The target was a bacterial DUF192 domain-containing protein.

Target sequence: MLFIYPQEQNLSFWMKNTKIPLSIAFINSEEIITQIDSMTPYSLMSHTSKEKVKYALEMEQGWFSKNGIEVGNKVDLSPEIRSLKTE

Starting nanobody (numbered sequentially, like the target): QVQLQESGGGLVQAGGSLRLSCAAAGRTSSINAMGWFRQAPGKEREFVGTMDLSNGNTYYADSVKGRFIISRDNAKNTVYLQMNSLKPEDTAVYYCAADVRRRGDLYEFLYWGQGTQVTVSS

Modelled complex:
């Protein structure tokens, strides 16, 4: 799932009580990944971006590693997605 | 959009009880979960517990499990935190927060109250 914000800001997410382990990539306005966090089911740990970011990409845990995606990589987000606004 | 106001904080002796309220106003139908957090001086904000408003399910941090109970009054758009068997370690500013994310497996608490001080004396 892709989260899109109107401007760069610090983002915080918490894992719901689900059984699916997730990972989240924090992505700046230049479409560069600044941080990737692993999110454990049943954990109450917050996952907060250390830098201001414009996007967050939620994937199943291991997806970024499987696709060779690391912090510092540029990701290609579609123009239609970049024009969307979220709450 | 959504405004939250906590109340019910104060000074209480160790072993005592206190009930916090969080009243929601504005676009309250957009709220999917309510959470309680706390922050002691010099410490990071700590997750206390949540209630998913679609089904009433609650989840608590281990440090408060069995002592704190989240409940709601849908007619008043209000969520409560009943704090029992209070310890000095529970001293903090308590915040309520509203999750408005309708999809996915994550909470995103976008709306926060101003906080209410709870002080537990030994």
């Amino acid at each position: 799932m892709l989260f899109i914000y109107p401007q760069e800001q610090n983002l915080s997410f918490w894992m719901k009580n689900t059984k699916i382990p997730l990972s989240i990539a924090f992505i700046n306005s230049e479409e560069i990944i600044t941080q990737i966090d692993s999110m454990t089911p049943y954990s109450l740990m917050s996952h907060t971006s250390k830098e201001k970011v414009k996007y967050a990409l939620e994937m199943e845990q291991g997806w970024f590693s499987k696709n060779g995606i690391e912090v510092g990589n540029k990701v290609d987000l579609s123009p239609e997605i970049r024009s969307l606004k979220t709450e | 959009q959504v405004q939250l106001q906590e109340s019910g904080g104060g000074l209480v002796q160790a072993g005592g009880s206190l009930r916090l309220s969080c009243a929601a106003a504005g676009r309250t139908s957009s709220i999917n979960a309510m959470g309680w957090f706390r922050q002691a001086p010099g410490k990071e904000r700590e997750f206390v517990g949540t209630m998913d408003l679609s089904n009433g399910n609650t989840y608590y941090a281990d440090s408060v499990k069995g002592r704190f109970i989240i409940s709601r009054d849908n007619a008043k758009n209000t969520v409560y935190l009943q704090m029992n068997s209070l310890k000095p370690e529970d001293t903090a500013v308590y915040y309520c927060a509203a999750d408005v994310r309708r999809r996915g497996d994550l909470y995103e608490f976008l709306y926060w109250g101003q906080g209410t001080q709870v002080t537990v004396s030994s």

All structures and outcomes here were predicted by computation, and none was measured.

## Candidate 1

The binder received L106V, E108Y and L110E in CDR3. L106 had packed against target F3, F13, M15, M39 and E58, E108 had hydrogen-bonded to target Y5, and L110 had no steady contact. The candidate scored below the starting design, which remained the baseline. It could not be placed confidently, perhaps because valine underfilled the largely hydrophobic site or tyrosine fitted poorly beside target Y5.

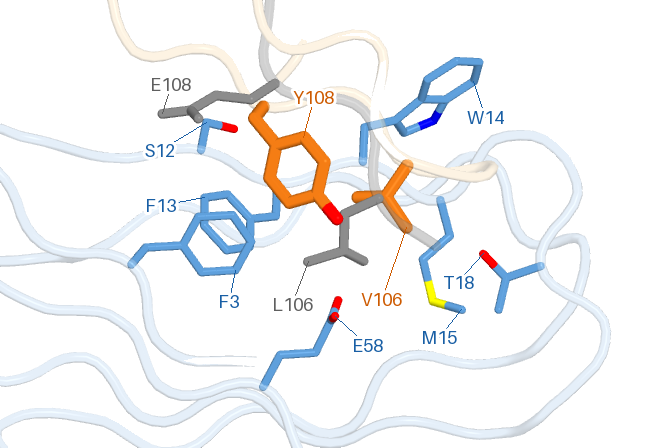
L106V and E108Y near target F3, F13 and M15, with old side chains gray, new ones orange and target residues blue. Each close-up shows one of several predicted models, with close polar atoms joined by dashes; some don't hold up in repeat predictions, and the text doesn't count them.

## Candidate 2

N57S in CDR2 accompanied D99N and Y107G in CDR3. N57 and D99 had lacked steady contacts, while Y107 had lain against target W14 and K16 and shared a backbone hydrogen bond with W14. Computed binding went up, and this became the baseline. G107 kept that bond, N99 grazed target W14, and the pose shifted, bringing binder A33 against W14. Removing the tyrosine ring may have let the binder settle differently around this tryptophan.

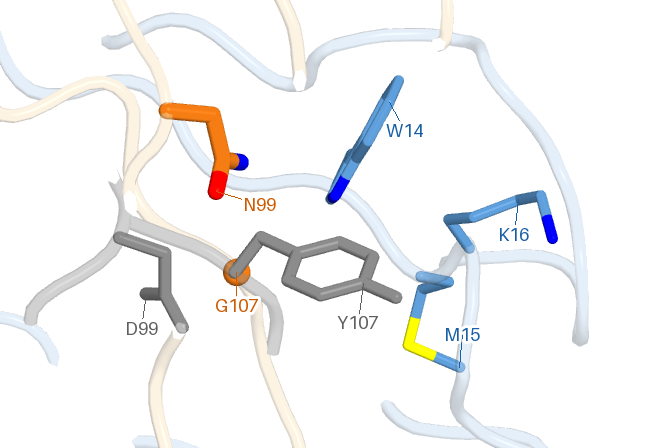
Y107G and D99N beside target W14, M15 and K16.

## Candidate 3

A33G in CDR1 was combined with N99L and G107S. All the original residues had met target W14: A33 by packing, N99 marginally and G107 through its backbone. This set was predicted to impair binding severely and was discarded. No reliable pose emerged, possibly because larger side chains at 99 and 107 crowded the tryptophan.

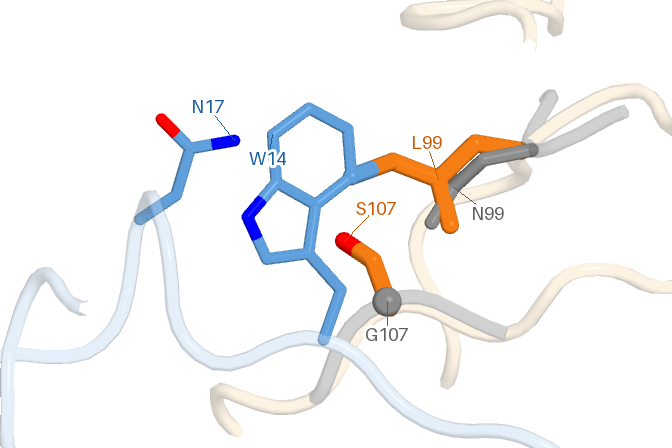
G107S and N99L near target W14 and N17.

## Candidate 4

D105G and E108Q removed two acids from CDR3. D105 had made a backbone hydrogen bond to target T18 and sat near the like-charged target E58, while E108 had hydrogen-bonded to target Y5 and packed against Y5 and F13. Computed binding was essentially unchanged, so the baseline stayed. Both hydrogen bonds survived, and binder R102 and R103 gained salt bridges to target E87. Neither these bridges nor the removal of a likely repulsion brought a net benefit.

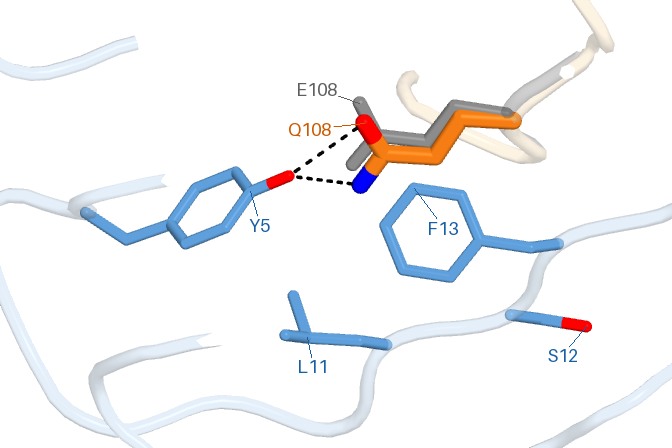
E108Q beside target Y5 and F13.

## Candidate 5

E108Q was next paired with A33G. A33 had rested on target W14, and E108 against target Y5 and F13. The pair came out far ahead in the prediction and became the baseline. Q108 kept the glutamate's contacts, while G33 only brushed W14. Binder N32 gained hydrogen bonds to target K16 and N17, and binder D52 packed against target L44. Since E108Q had brought no gain alongside D105G, losing the alanine methyl may have mattered, perhaps by letting CDR1 approach more closely.

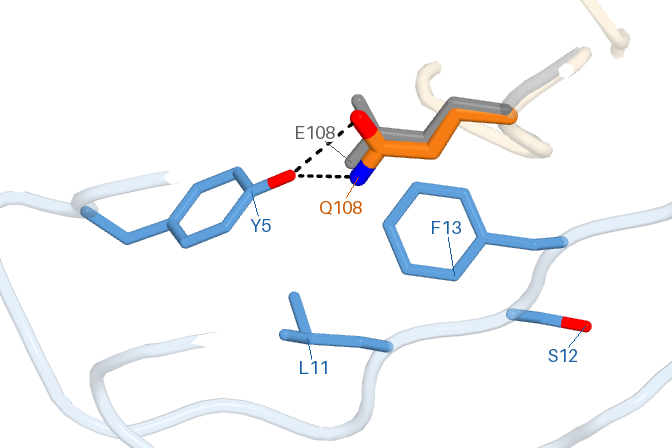
E108Q with target Y5, L11, S12 and F13.

## Candidate 6

N99E and G107Y altered positions facing target W14. In the baseline, N99 had packed against and hydrogen-bonded to that residue, and G107 had paired with its backbone. Computed binding went down sharply, and neither replacement was kept. The pose was uncertain. A longer, charged side chain at 99 or the restored ring at 107 may have disturbed the fit around W14.

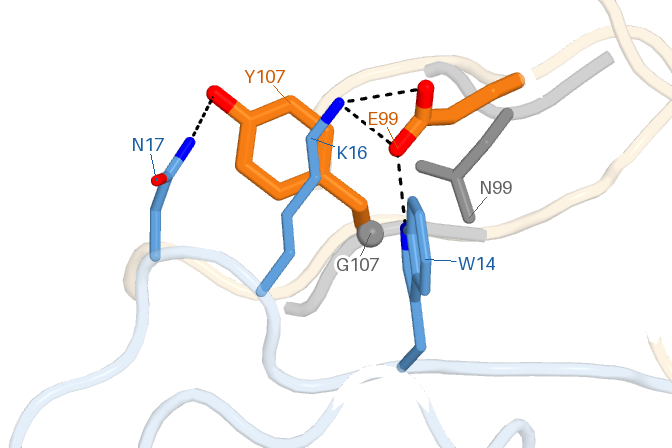
G107Y and N99E near target W14, K16 and N17.

## Candidate 7

D52T and S54Y in CDR2 joined F109S. D52 had formed a salt bridge with target K16, which S54 grazed. F109 had packed against target S12 and W14 and made a backbone hydrogen bond with S12. The candidate scored far below the baseline. It had no dependable pose, and losing both a charge pair and aromatic packing was a plausible cause.

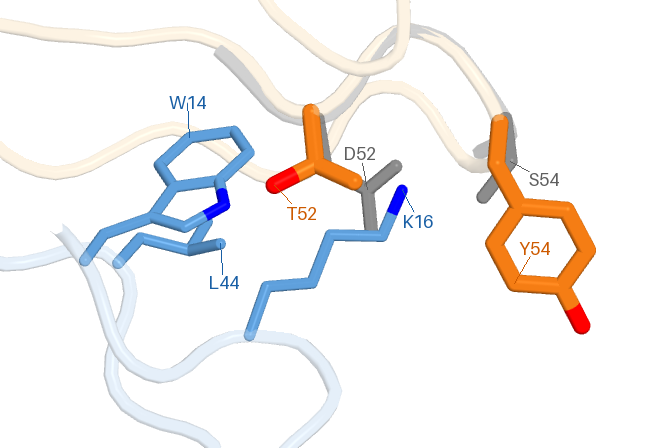
D52T and S54Y, laid onto the baseline pose, near target W14, K16 and L44.

## Candidate 8

G33A and Q108E restored starting residues, and T58A changed CDR2. G33 and T58 had lightly touched target W14 and L44, respectively, and Q108 had hydrogen-bonded to target Y5. The combination was predicted to weaken binding greatly and was dropped. E108 kept its bond and A33 packed against W14 again, but the N32 hydrogen bonds and the D52 contact with L44 vanished. This mirrored candidate 5 and supported the value of G33 with Q108, although T58A may have contributed.

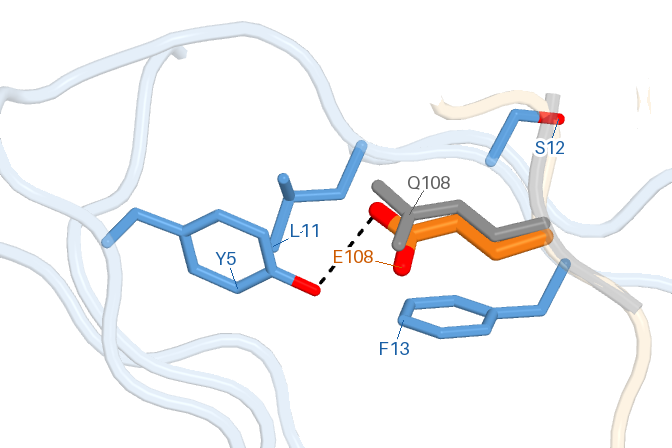
Q108E beside target Y5 and F13.

## Candidate 9

D105E and L106M lengthened adjacent CDR3 side chains. D105 had made a backbone hydrogen bond to target T18, and L106 had filled the site around target F3, F13, M15 and M39. The pair came out behind in the prediction, leaving the baseline in place. These contacts persisted, and M106 also reached target L22, so the contacts did not explain the decline.

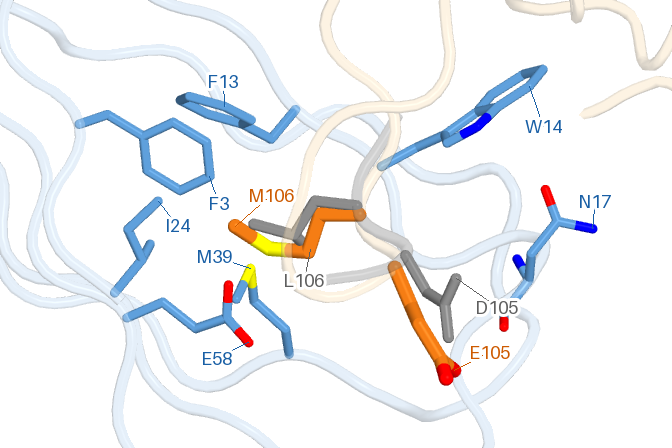
L106M and D105E near target F3, F13, M39 and E58.

## Candidate 10

The replacements were R102K and F109Y. R102 had packed against target F3, and F109 against target S12 and W14. The prediction put this candidate about level with the baseline, which was retained. K102 added a salt bridge to target E87, and Y109 kept its backbone bond to S12 but lost W14 packing. The binder's N32 hydrogen bonds also disappeared. Gains and losses may have cancelled.

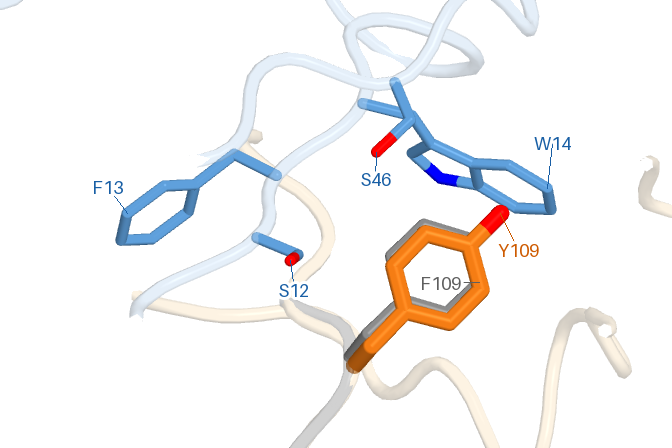
F109Y near target S12, W14 and S46.

## Candidate 11

N32V, R103K and F109W were introduced together. N32 had hydrogen-bonded to target K16 and N17, R103 had touched target M1, and F109 had lain against target S12 and W14. They were predicted to impair binding and were not carried forward. K103 kept its contact, and W109 added packing on target F13 and a hydrogen bond to target S46. Valine could not supply the side-chain hydrogen bonds of N32, which may have outweighed those additions.

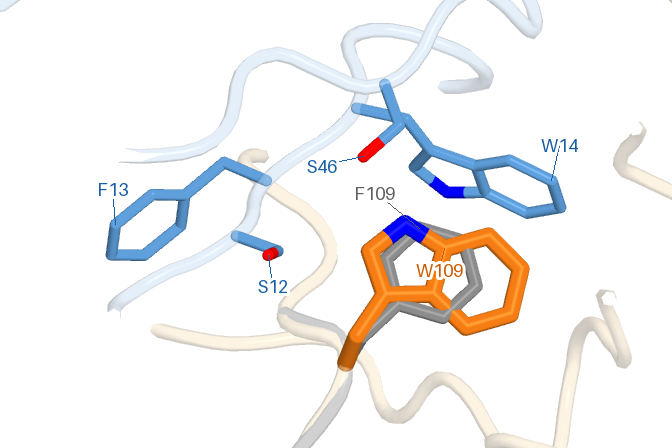
F109W among target S12, F13, W14 and S46.

## Candidate 12

N32Y and G107Y placed tyrosines where N32 had bonded to target K16 and N17, and G107 to the backbone of target W14. Computed binding went down steeply, and the baseline stood. Y107 kept the backbone bond and packed against W14 and K16, but Y32 only skimmed W14. Binder T50 lost its packing on W14, and N99 its hydrogen bond. The added bulk probably displaced these partners.

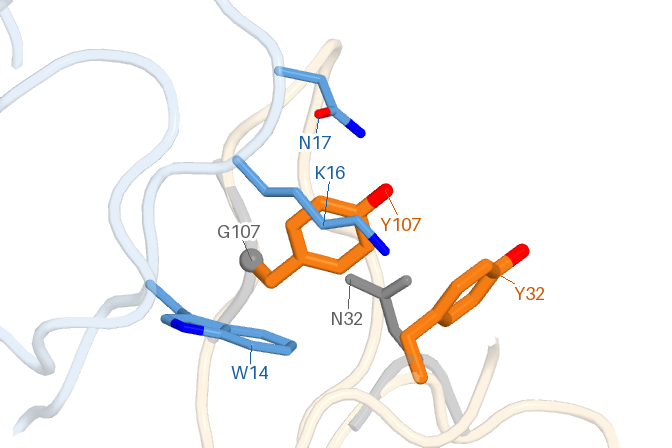
G107Y and N32Y near target W14, K16 and N17.

## Candidate 13

R102V and Q108L made CDR3 more hydrophobic. R102 had contacted target F3, and Q108 had hydrogen-bonded to target Y5. This candidate came out far behind in the prediction. No trustworthy pose was obtained. Leucine's inability to hydrogen-bond through its side chain was one possible cause, and the shorter reach of valine another.

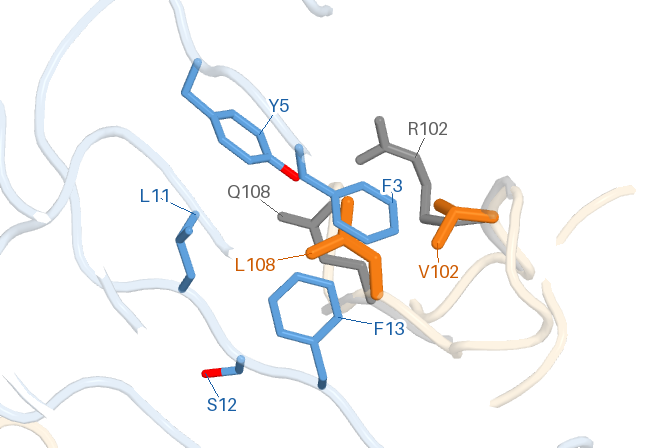
Q108L and R102V near target F3, Y5 and F13.

## Candidate 14

D105N and L106D moved an acid one position along CDR3. D105 had bonded through the backbone to target T18, and L106 had occupied the hydrophobic site beside target E58. The result scored below the baseline and was set aside. D106 left the site and only grazed target W14 and N17, while N105 lost T18 and packed against target F3. A carboxylate was probably ill suited to nonpolar surroundings bordered by another acid.

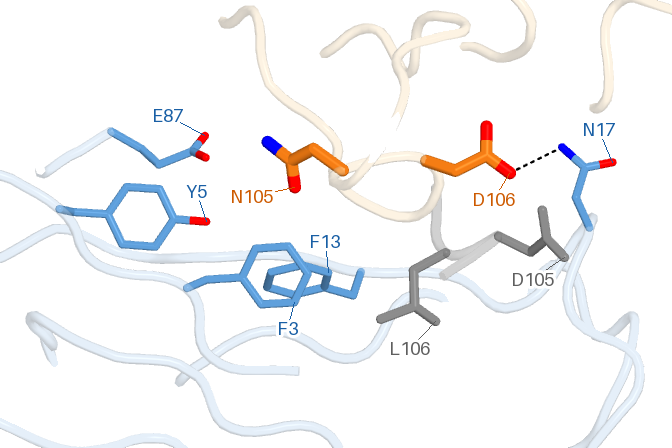
L106D and D105N near target F3, F13 and N17, with the old binder laid onto the new pose.

## Candidate 15

S54T, D105K and F109D changed residues that had, respectively, brushed target K16, bonded to target T18 and packed against target S12 and W14. A large predicted loss of binding followed, so the baseline was kept. The pose was unresolved. As in candidate 7, position 109 had lost its ring, a possible shared cause.

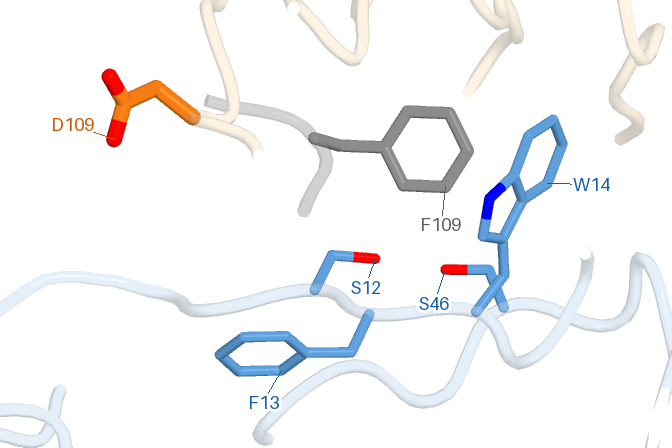
F109D, laid onto the baseline pose, near target S12, F13 and W14.

## Candidate 16

T58G, G107S and Q108H were combined. T58 had grazed target L44, G107 had paired with the backbone of target W14, and Q108 had hydrogen-bonded to target Y5. They were predicted to weaken binding substantially and were not kept. The binder could not be positioned with confidence. Serine may have restricted the loop backbone, or histidine may have missed the geometry needed to reach Y5.

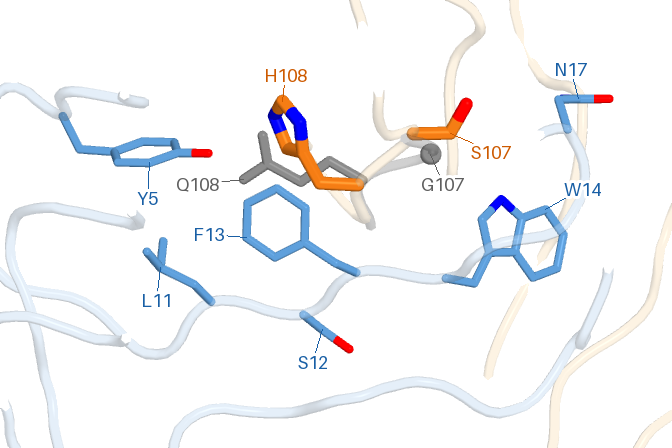
Q108H and G107S near target Y5, F13 and W14.

## Final design and target preferences

The best design was candidate 5, carrying A33G, N57S, D99N, Y107G and E108Q. It scored far above the start, with a confidently predicted interface.

Final sequence: QVQLQESGGGLVQAGGSLRLSCAAAGRTSSINGMGWFRQAPGKEREFVGTMDLSNGSTYYADSVKGRFIISRDNAKNTVYLQMNSLKPEDTAVYYCAANVRRRGDLGQFLYWGQGTQVTVSS

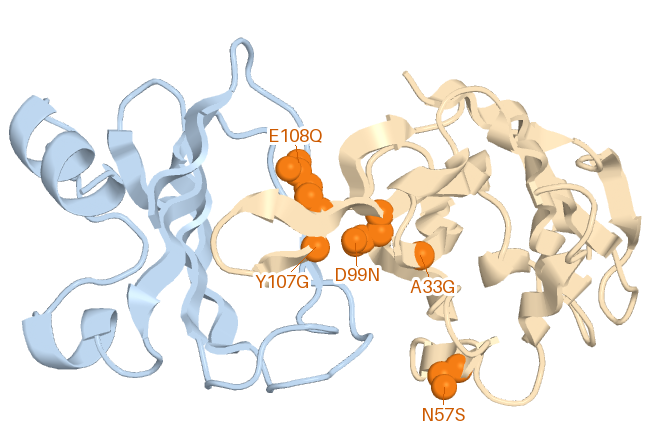
The final complex, with the target pale blue, the binder pale orange and side chains that differ from the start as orange spheres.

Because replacements always came in groups, preferences at single positions remained inferences. The predictions favored a CDR3 whose backbone paired with target S12 and W14 through binder positions 109 and 107. Leucine at 106 suited the hydrophobic site formed by target F3, F13, M15 and M39. Position 108 favored a flexible hydrogen-bonding partner for target Y5, with glutamine in the best design. Around target W14, the favored binder residues were glycine at 33 and 107, asparagine at 99, and phenylalanine or possibly tyrosine at 109. Binder N32 and D52 supplied polar partners for the target's K16 and N17 loop.

The predictions disfavored candidates that added bulk at 33 or 107, put an acid at 106, removed the ring at 109, or placed hydrophobic residues at 32 or 108. Extra salt bridges to target E87 brought no net predicted gain.